# Antibody Fv design against a Corynebacterium biotin/lipoyl attachment protein

A phenylalanine, set in a strand among three aspartates, marks this site on the biotin/lipoyl attachment protein from Corynebacterium. The binder is an antibody Fv with heavy and light chains, numbered sequentially along each chain.

Target sequence (possibly one domain of the protein): MKICAPFAGIVRYHVAPGQMVATGDVLATVEAVKLEAPVAAPGPGTIGKLGTDDFADVVGGDELLTLEAGEERP

Starting Fv: VH: QVQLQQPGSELVRPGASVKLSCKASGYTFMPLPVHWVKQRPGQGLEWIGNIQTYNGDTNYNEKFKRKATLTVDTSSNTAYMELSSLTSEDSAVYFCTVIKQFYWGQGTSVTVSS VL: DVVMTQTPLSLPVSLGDQASISCRSSQSLLNSNGNTLLHWYLQKPGQSPKLLIYKVSHQLSGVPDRFSGSGSGTDFTLKISRVEAEDLGVYFCSQLGYTSTTFGGGTKLEIK

Predicted structure:
């Protein structure tokens, strides 16, 4: 599944490709002028690819990473 | 509640070694590298080195390459720095930090006293 | 290795003044990814450094608008448009490289 940026900002990743995560684990942070938002895992799984680099500019809806469920995708 | 917990102070004798701890909580420890920074009283910040949490690879400031040894224990989410052959020049506050995420410990004050 | 040089070392001000702090690197900080990871910190006595500005000019969430960063290549500036009492302390620039990090020598912002 695709995990997308909630709004425009600067992304910093908390995970690497191939890493296993649990529901609620912070995958990335998107930092805007007045707001930072953690982007959490919606379920358990394995990190696929990262959509960009640390400290890159993103806009809302940009793919930040893929999450491959440990089970069938929801 | 991200925390990098460091002991507040260490009193050590010249010529001895000390092993400083930095226990992480509130975030996923791997794969974020841990950096160590020295600050002498009234002085600036000196980068000592970093350690990659996923494989233990280290990078050192050349000035500290024979002074500091960085290790990690991923089972306890703890980074360590051992300082050897202590002299008065080693008396300082030592911070651990995850610079990429802007996390800083409160620092350990090391006093080397005869 | 990259050397970071800050000027001035001490900056006495009156409250409400504009303050300007310079940081110069010994080599370009433009990384191969197109990023310039030049950061600014404020440290108060007995505290760890607190990030203000990252990536040259981006304010960390919660940092007042009176702080601004600028520059490119080897020359960078932090400006405070109107100094308040909470702004006093020691300012450091830093560069975050792929394998190393270095800090500037610091600038003490203090009352005249």

All structures and binding outcomes here are computed, and none comes from an experiment.

That phenylalanine is target F55, which initially meets heavy K100 and F102 and light L37 and Y54. The heavy chain also reaches target R12 through Q19, while the light chain covers target I10, E31 and D57. Each variant is compared with the parent sequence, meaning the best design up to that point.

## Heavy P31F and Q101Y

With heavy P31F and Q101Y, the variant is expected to be a much weaker binder, and neither edit is kept. In the parent, P31 rests against target V15 and A16, and Q101 hydrogen bonds to target R12, H14 and the Y13 backbone. The variant has no reliable modelled pose. The aromatic rings may be too bulky, but their effects cannot be separated.

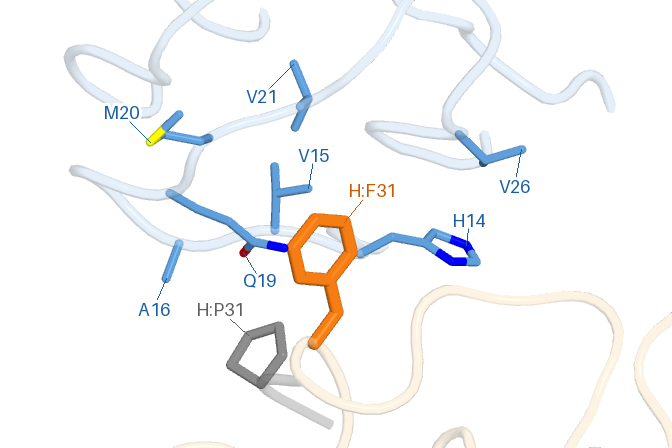
Heavy P31F laid onto the parent pose near target H14, V15, A16 and Q19, with the old side chain gray, the new one orange and target residues blue. In every panel, a dashed line is a polar contact in that particular model; the text follows the consensus of the predictions, so the two can differ.

## Light Y54L

Light Y54L is expected to give a stronger binder and becomes the parent sequence. The framework tyrosine lies against target I10, E31 and F55, whereas leucine keeps only I10. However, light K55 now reaches target I10, light S61 meets K34, and light L96 meets F55. The smaller side chain may let its neighbors settle closer.

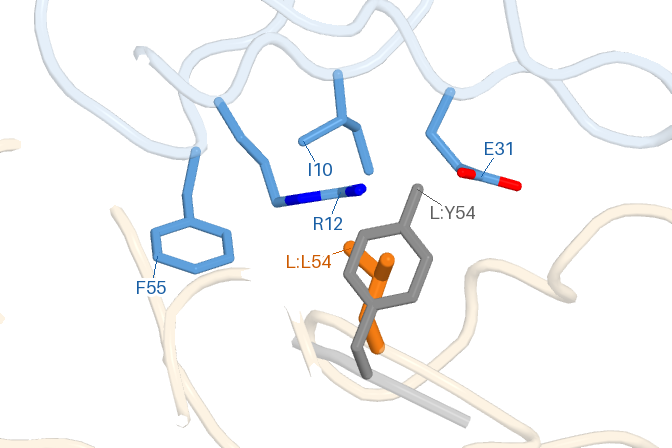
Light Y54L with target I10, R12, E31 and F55.

## Heavy Q101S

A weaker binder is expected from heavy Q101S, so glutamine stays. Serine in this CDR-H3 position only grazes target H14 and appears too short for the hydrogen bonds to R12, Y13 and H14. The backbone hydrogen bond from heavy M30 to target Q19 also disappears.

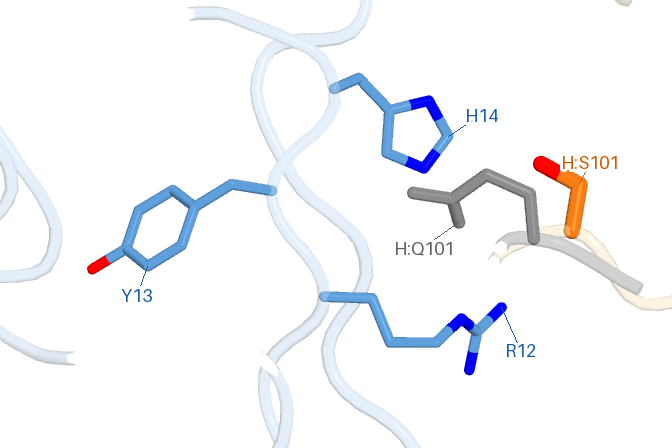
Heavy Q101S with target R12, Y13 and H14.

## Heavy P31S

Heavy P31S is expected to be a weaker binder and is dropped. In the current parent, this CDR-H1 proline nestles against target H14, V15, A16 and Q19. Serine trades that packing for a hydrogen bond to the H14 backbone, and heavy M30 lets go of target Q19. Proline's rigid ring probably both fills the space and shapes the loop.

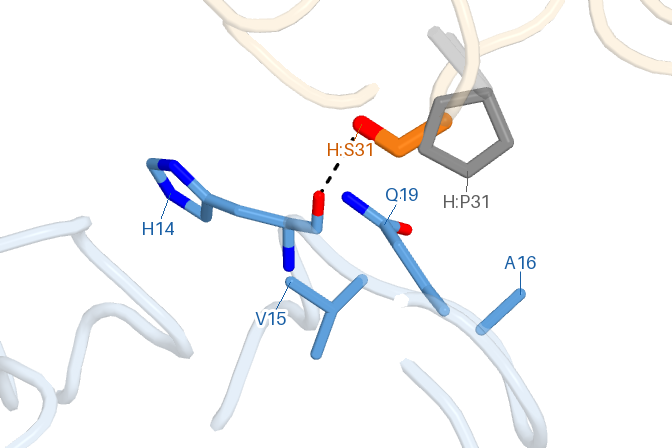
Heavy P31S with target H14, V15, A16 and Q19.

## Light Y98D

The light Y98D variant is expected to be a stronger binder, and the edit carries forward. Neither tyrosine nor aspartate at this CDR-L3 position makes lasting contact with the target, so the contacts do not explain the gain.

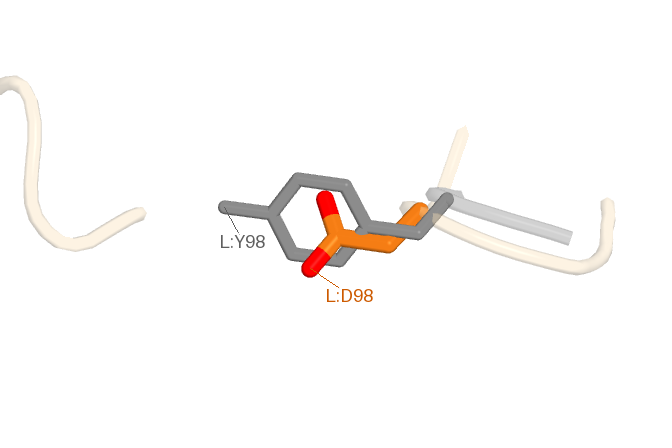
Light Y98D, with no target residue close enough to draw.

## Heavy F29N

Heavy F29N yields what is expected to be a weaker binder, leaving the parent unchanged. The phenylalanine has no consistent target contact, and asparagine merely brushes target Q19 and M20. Heavy T28 gains a hydrogen bond to target D25, but heavy M30, P31 and K100 lose their respective bond to Q19 and packing against A16 and D54. F29 may support CDR-H1 from within.

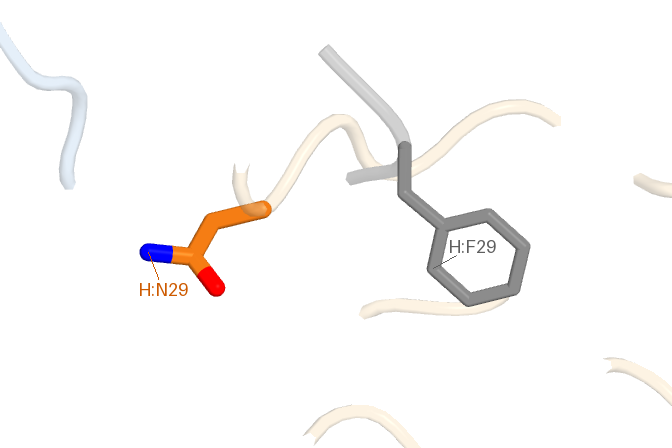
Heavy F29N, with the parent laid onto the new pose and no target residue close enough to draw.

## Light H58M

With light H58M, the Fv is expected to be a weaker binder, so histidine remains. This CDR-L2 histidine touches target I10, and methionine extends to E31 and A32 as well. Heavy P31 and L32 also gain packing against target Q19 and H14, respectively. These added contacts leave the decline unexplained.

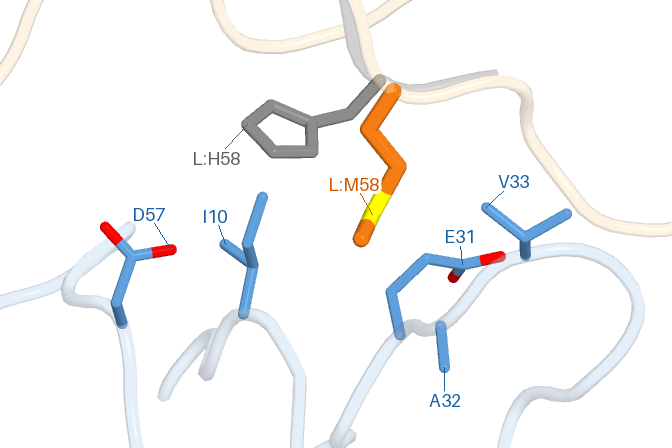
Light H58M with target I10, E31, A32, V33 and D57.

## Light L37K

Light L37K is expected to make a much weaker binder and is set aside. Like the CDR-L1 leucine, lysine lies against target F55, and it adds a salt bridge to D53. Light N35 gains a hydrogen bond to the target D54 backbone. Across the interface, though, heavy M30, P31 and Q101 lose contacts with target Q19, A16 and the Y13 backbone, respectively. The new charge pair may pull the Fv out of position.

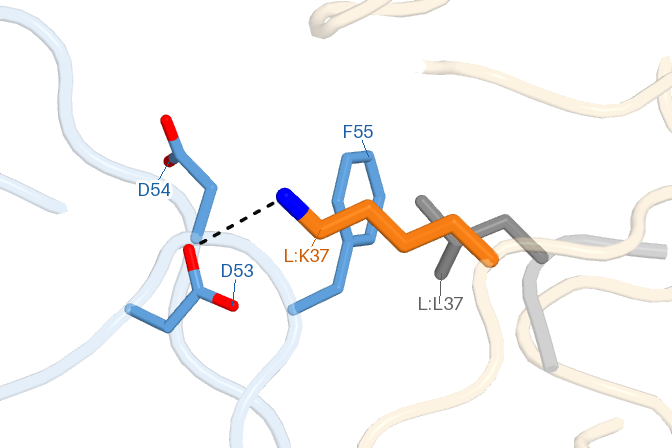
Light L37K with target D53, D54 and F55.

## Heavy Y103I

A much weaker binder is expected from heavy Y103I, and tyrosine is retained. It only skims target H14, and isoleucine makes no stable contact. Yet heavy Q101 loses its hydrogen bonds to target R12 and Y13, and heavy M30 its bond to Q19. This suggests that Y103 holds CDR-H3 in shape.

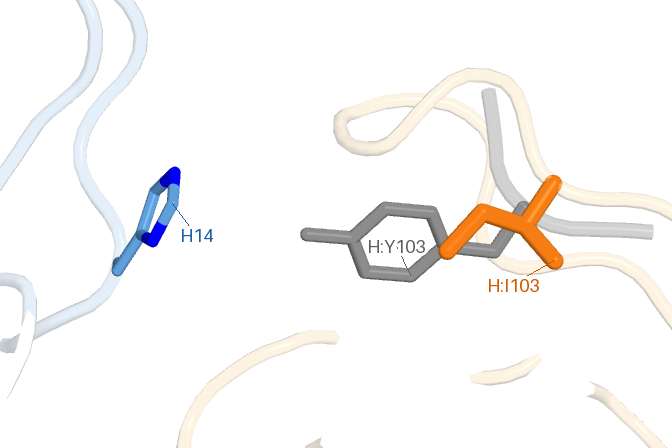
Heavy Y103I with target H14.

## Heavy Q101T

Heavy Q101T is expected to be a much weaker binder and is discarded. No dependable pose emerges. Like serine, threonine probably cannot span target R12, Y13 and H14 as glutamine's longer amide side chain does, and its branching may further hinder the fit.

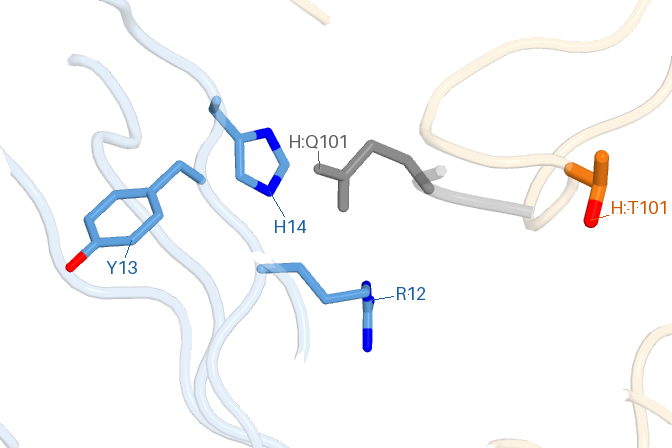
Heavy Q101T laid onto the parent pose near target R12, Y13 and H14.

## Light L60V and S61G

Combining light L60V and S61G is expected to give an equally strong binder, or nearly so, and the parent stands. Valine preserves leucine's packing against target E31. Glycine keeps the backbone hydrogen bond to E31 but gives up serine's contacts with target K34 and L35. Light L54 picks up target E31 while heavy P31 loses A16, so small changes may cancel.

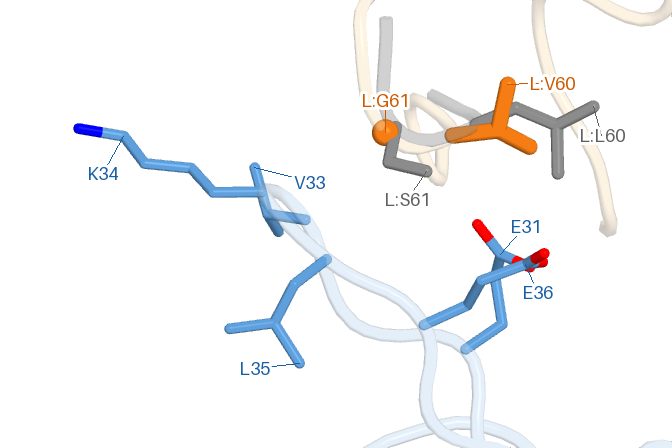
Light L60V and S61G with target E31, V33, K34, L35 and E36.

## Heavy F102Y and light L54H

The variant with heavy F102Y and light L54H is expected to be a much weaker binder, and both edits are dropped. In the parent, F102 lies against target R12 and F55, and L54 against target I10. The variant's pose is too uncertain to read. Both edits add polarity to a largely nonpolar contact area, and either could be responsible.

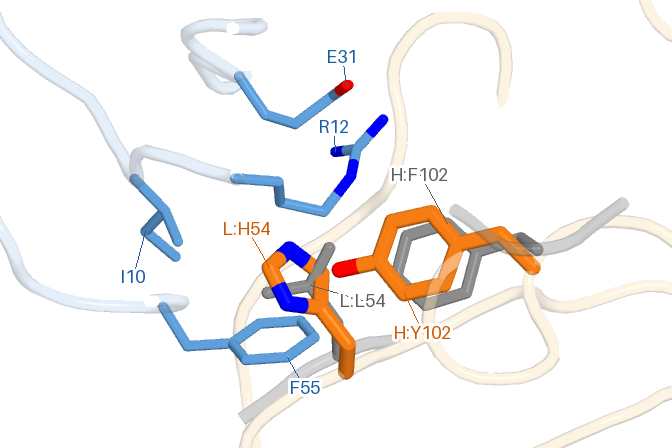
Heavy F102Y and light L54H laid onto the parent pose near target I10, R12, E31 and F55.

## Light L60K

Light L60K is expected to produce a stronger binder and joins the parent sequence. Lysine keeps this CDR-L2 position's packing against target E31 and adds salt bridges to E31 and E36, which apparently outweigh the nearby positive charge of target R12. Light S61 also gains another hydrogen bond to target E31, and light L54 reaches F55.

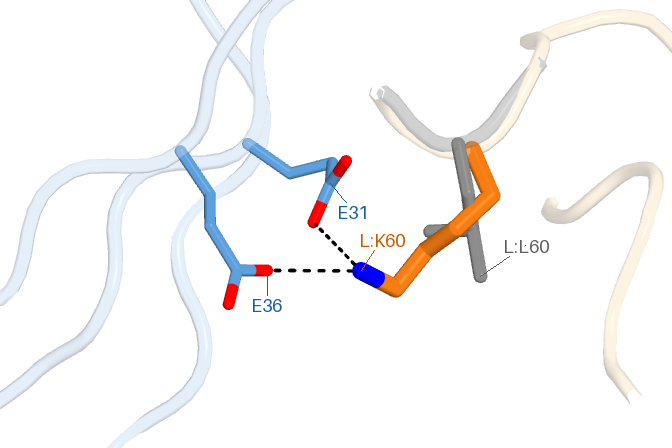
Light L60K with target E31 and E36.

## Heavy L32Q and light N35H

Together, heavy L32Q and light N35H are expected to make a stronger binder, and both carry forward. In CDR-H1, a leucine that grazes target Y13 and H14 becomes a glutamine hydrogen bonded to the H14 backbone. In CDR-L1, an asparagine loosely touching target D54, F55 and A56 becomes a histidine that bonds to D53 and lies against F55 and A56. Both firm up marginal contacts, but their separate contributions are unknown.

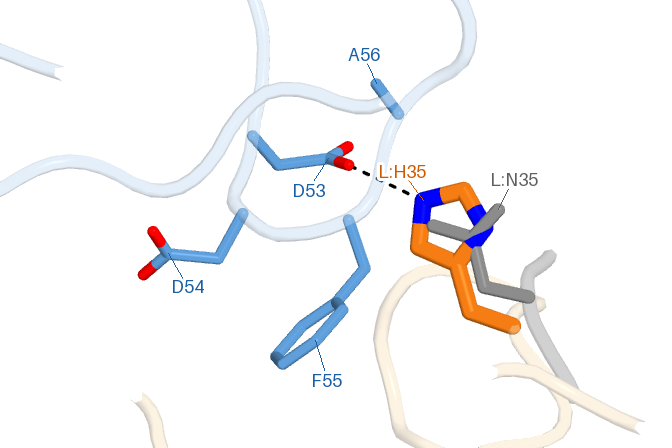
Light N35H with target D53, D54, F55 and A56.

## Heavy F102T and light L37Q

Pairing heavy F102T with light L37Q is expected to give a much weaker binder, so the parent is kept. Both original side chains press against target F55, and F102 also meets target R12. No trustworthy pose is found for the variant. Losing nonpolar cover around F55 is a plausible cause, though neither edit is tested alone.

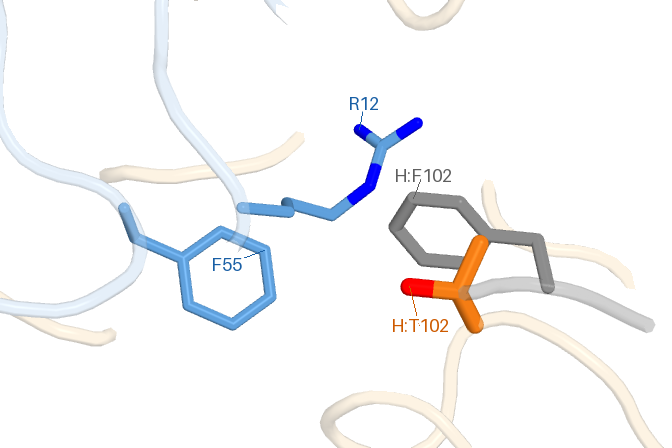
Heavy F102T with target R12 and F55.

## The resulting design

The best design carries heavy L32Q and light N35H, Y54L, L60K and Y98D. It is expected to be a much stronger binder than the starting Fv, and its interface is modelled with confidence.

Final Fv: VH: QVQLQQPGSELVRPGASVKLSCKASGYTFMPQPVHWVKQRPGQGLEWIGNIQTYNGDTNYNEKFKRKATLTVDTSSNTAYMELSSLTSEDSAVYFCTVIKQFYWGQGTSVTVSS VL: DVVMTQTPLSLPVSLGDQASISCRSSQSLLNSNGHTLLHWYLQKPGQSPKLLILKVSHQKSGVPDRFSGSGSGTDFTLKISRVEAEDLGVYFCSQLGDTSTTFGGGTKLEIK

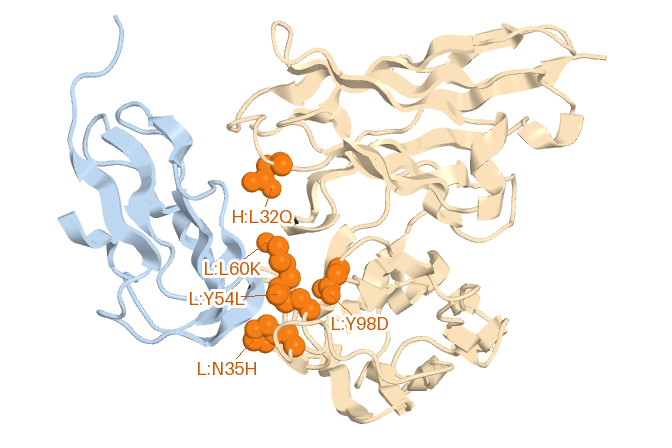
The whole final complex, with the target pale blue, the binder pale orange and side chains that differ from the start as orange spheres.

## What the target wants

The predictions favor largely nonpolar cover for target F55 and I10, supplied by heavy F102 and light L37, L54 and L96, with leucine preferred over tyrosine at light 54. Along target R12, Y13 and H14, they favor hydrogen bonding side chains with enough reach, above all heavy Q101, joined in the best design by heavy Q32. Light H35 makes a further hydrogen bond to target D53.

Lysines meet the acidic residues: heavy K100 pairs with target D54, light K55 with D57, and light K60 with E31 and E36. Of these, only K60 is tested by an edit.

The predictions also favor keeping heavy F29, P31 and Y103, which probably shape their loops, along with light H58 and the aspartate at light 98. They argue against short side chains at heavy 101, lysine at light 37 and paired polar replacements around target F55. A new contact is a poor trade when it comes with the loss of the heavy chain's hold on target R12 through Q19.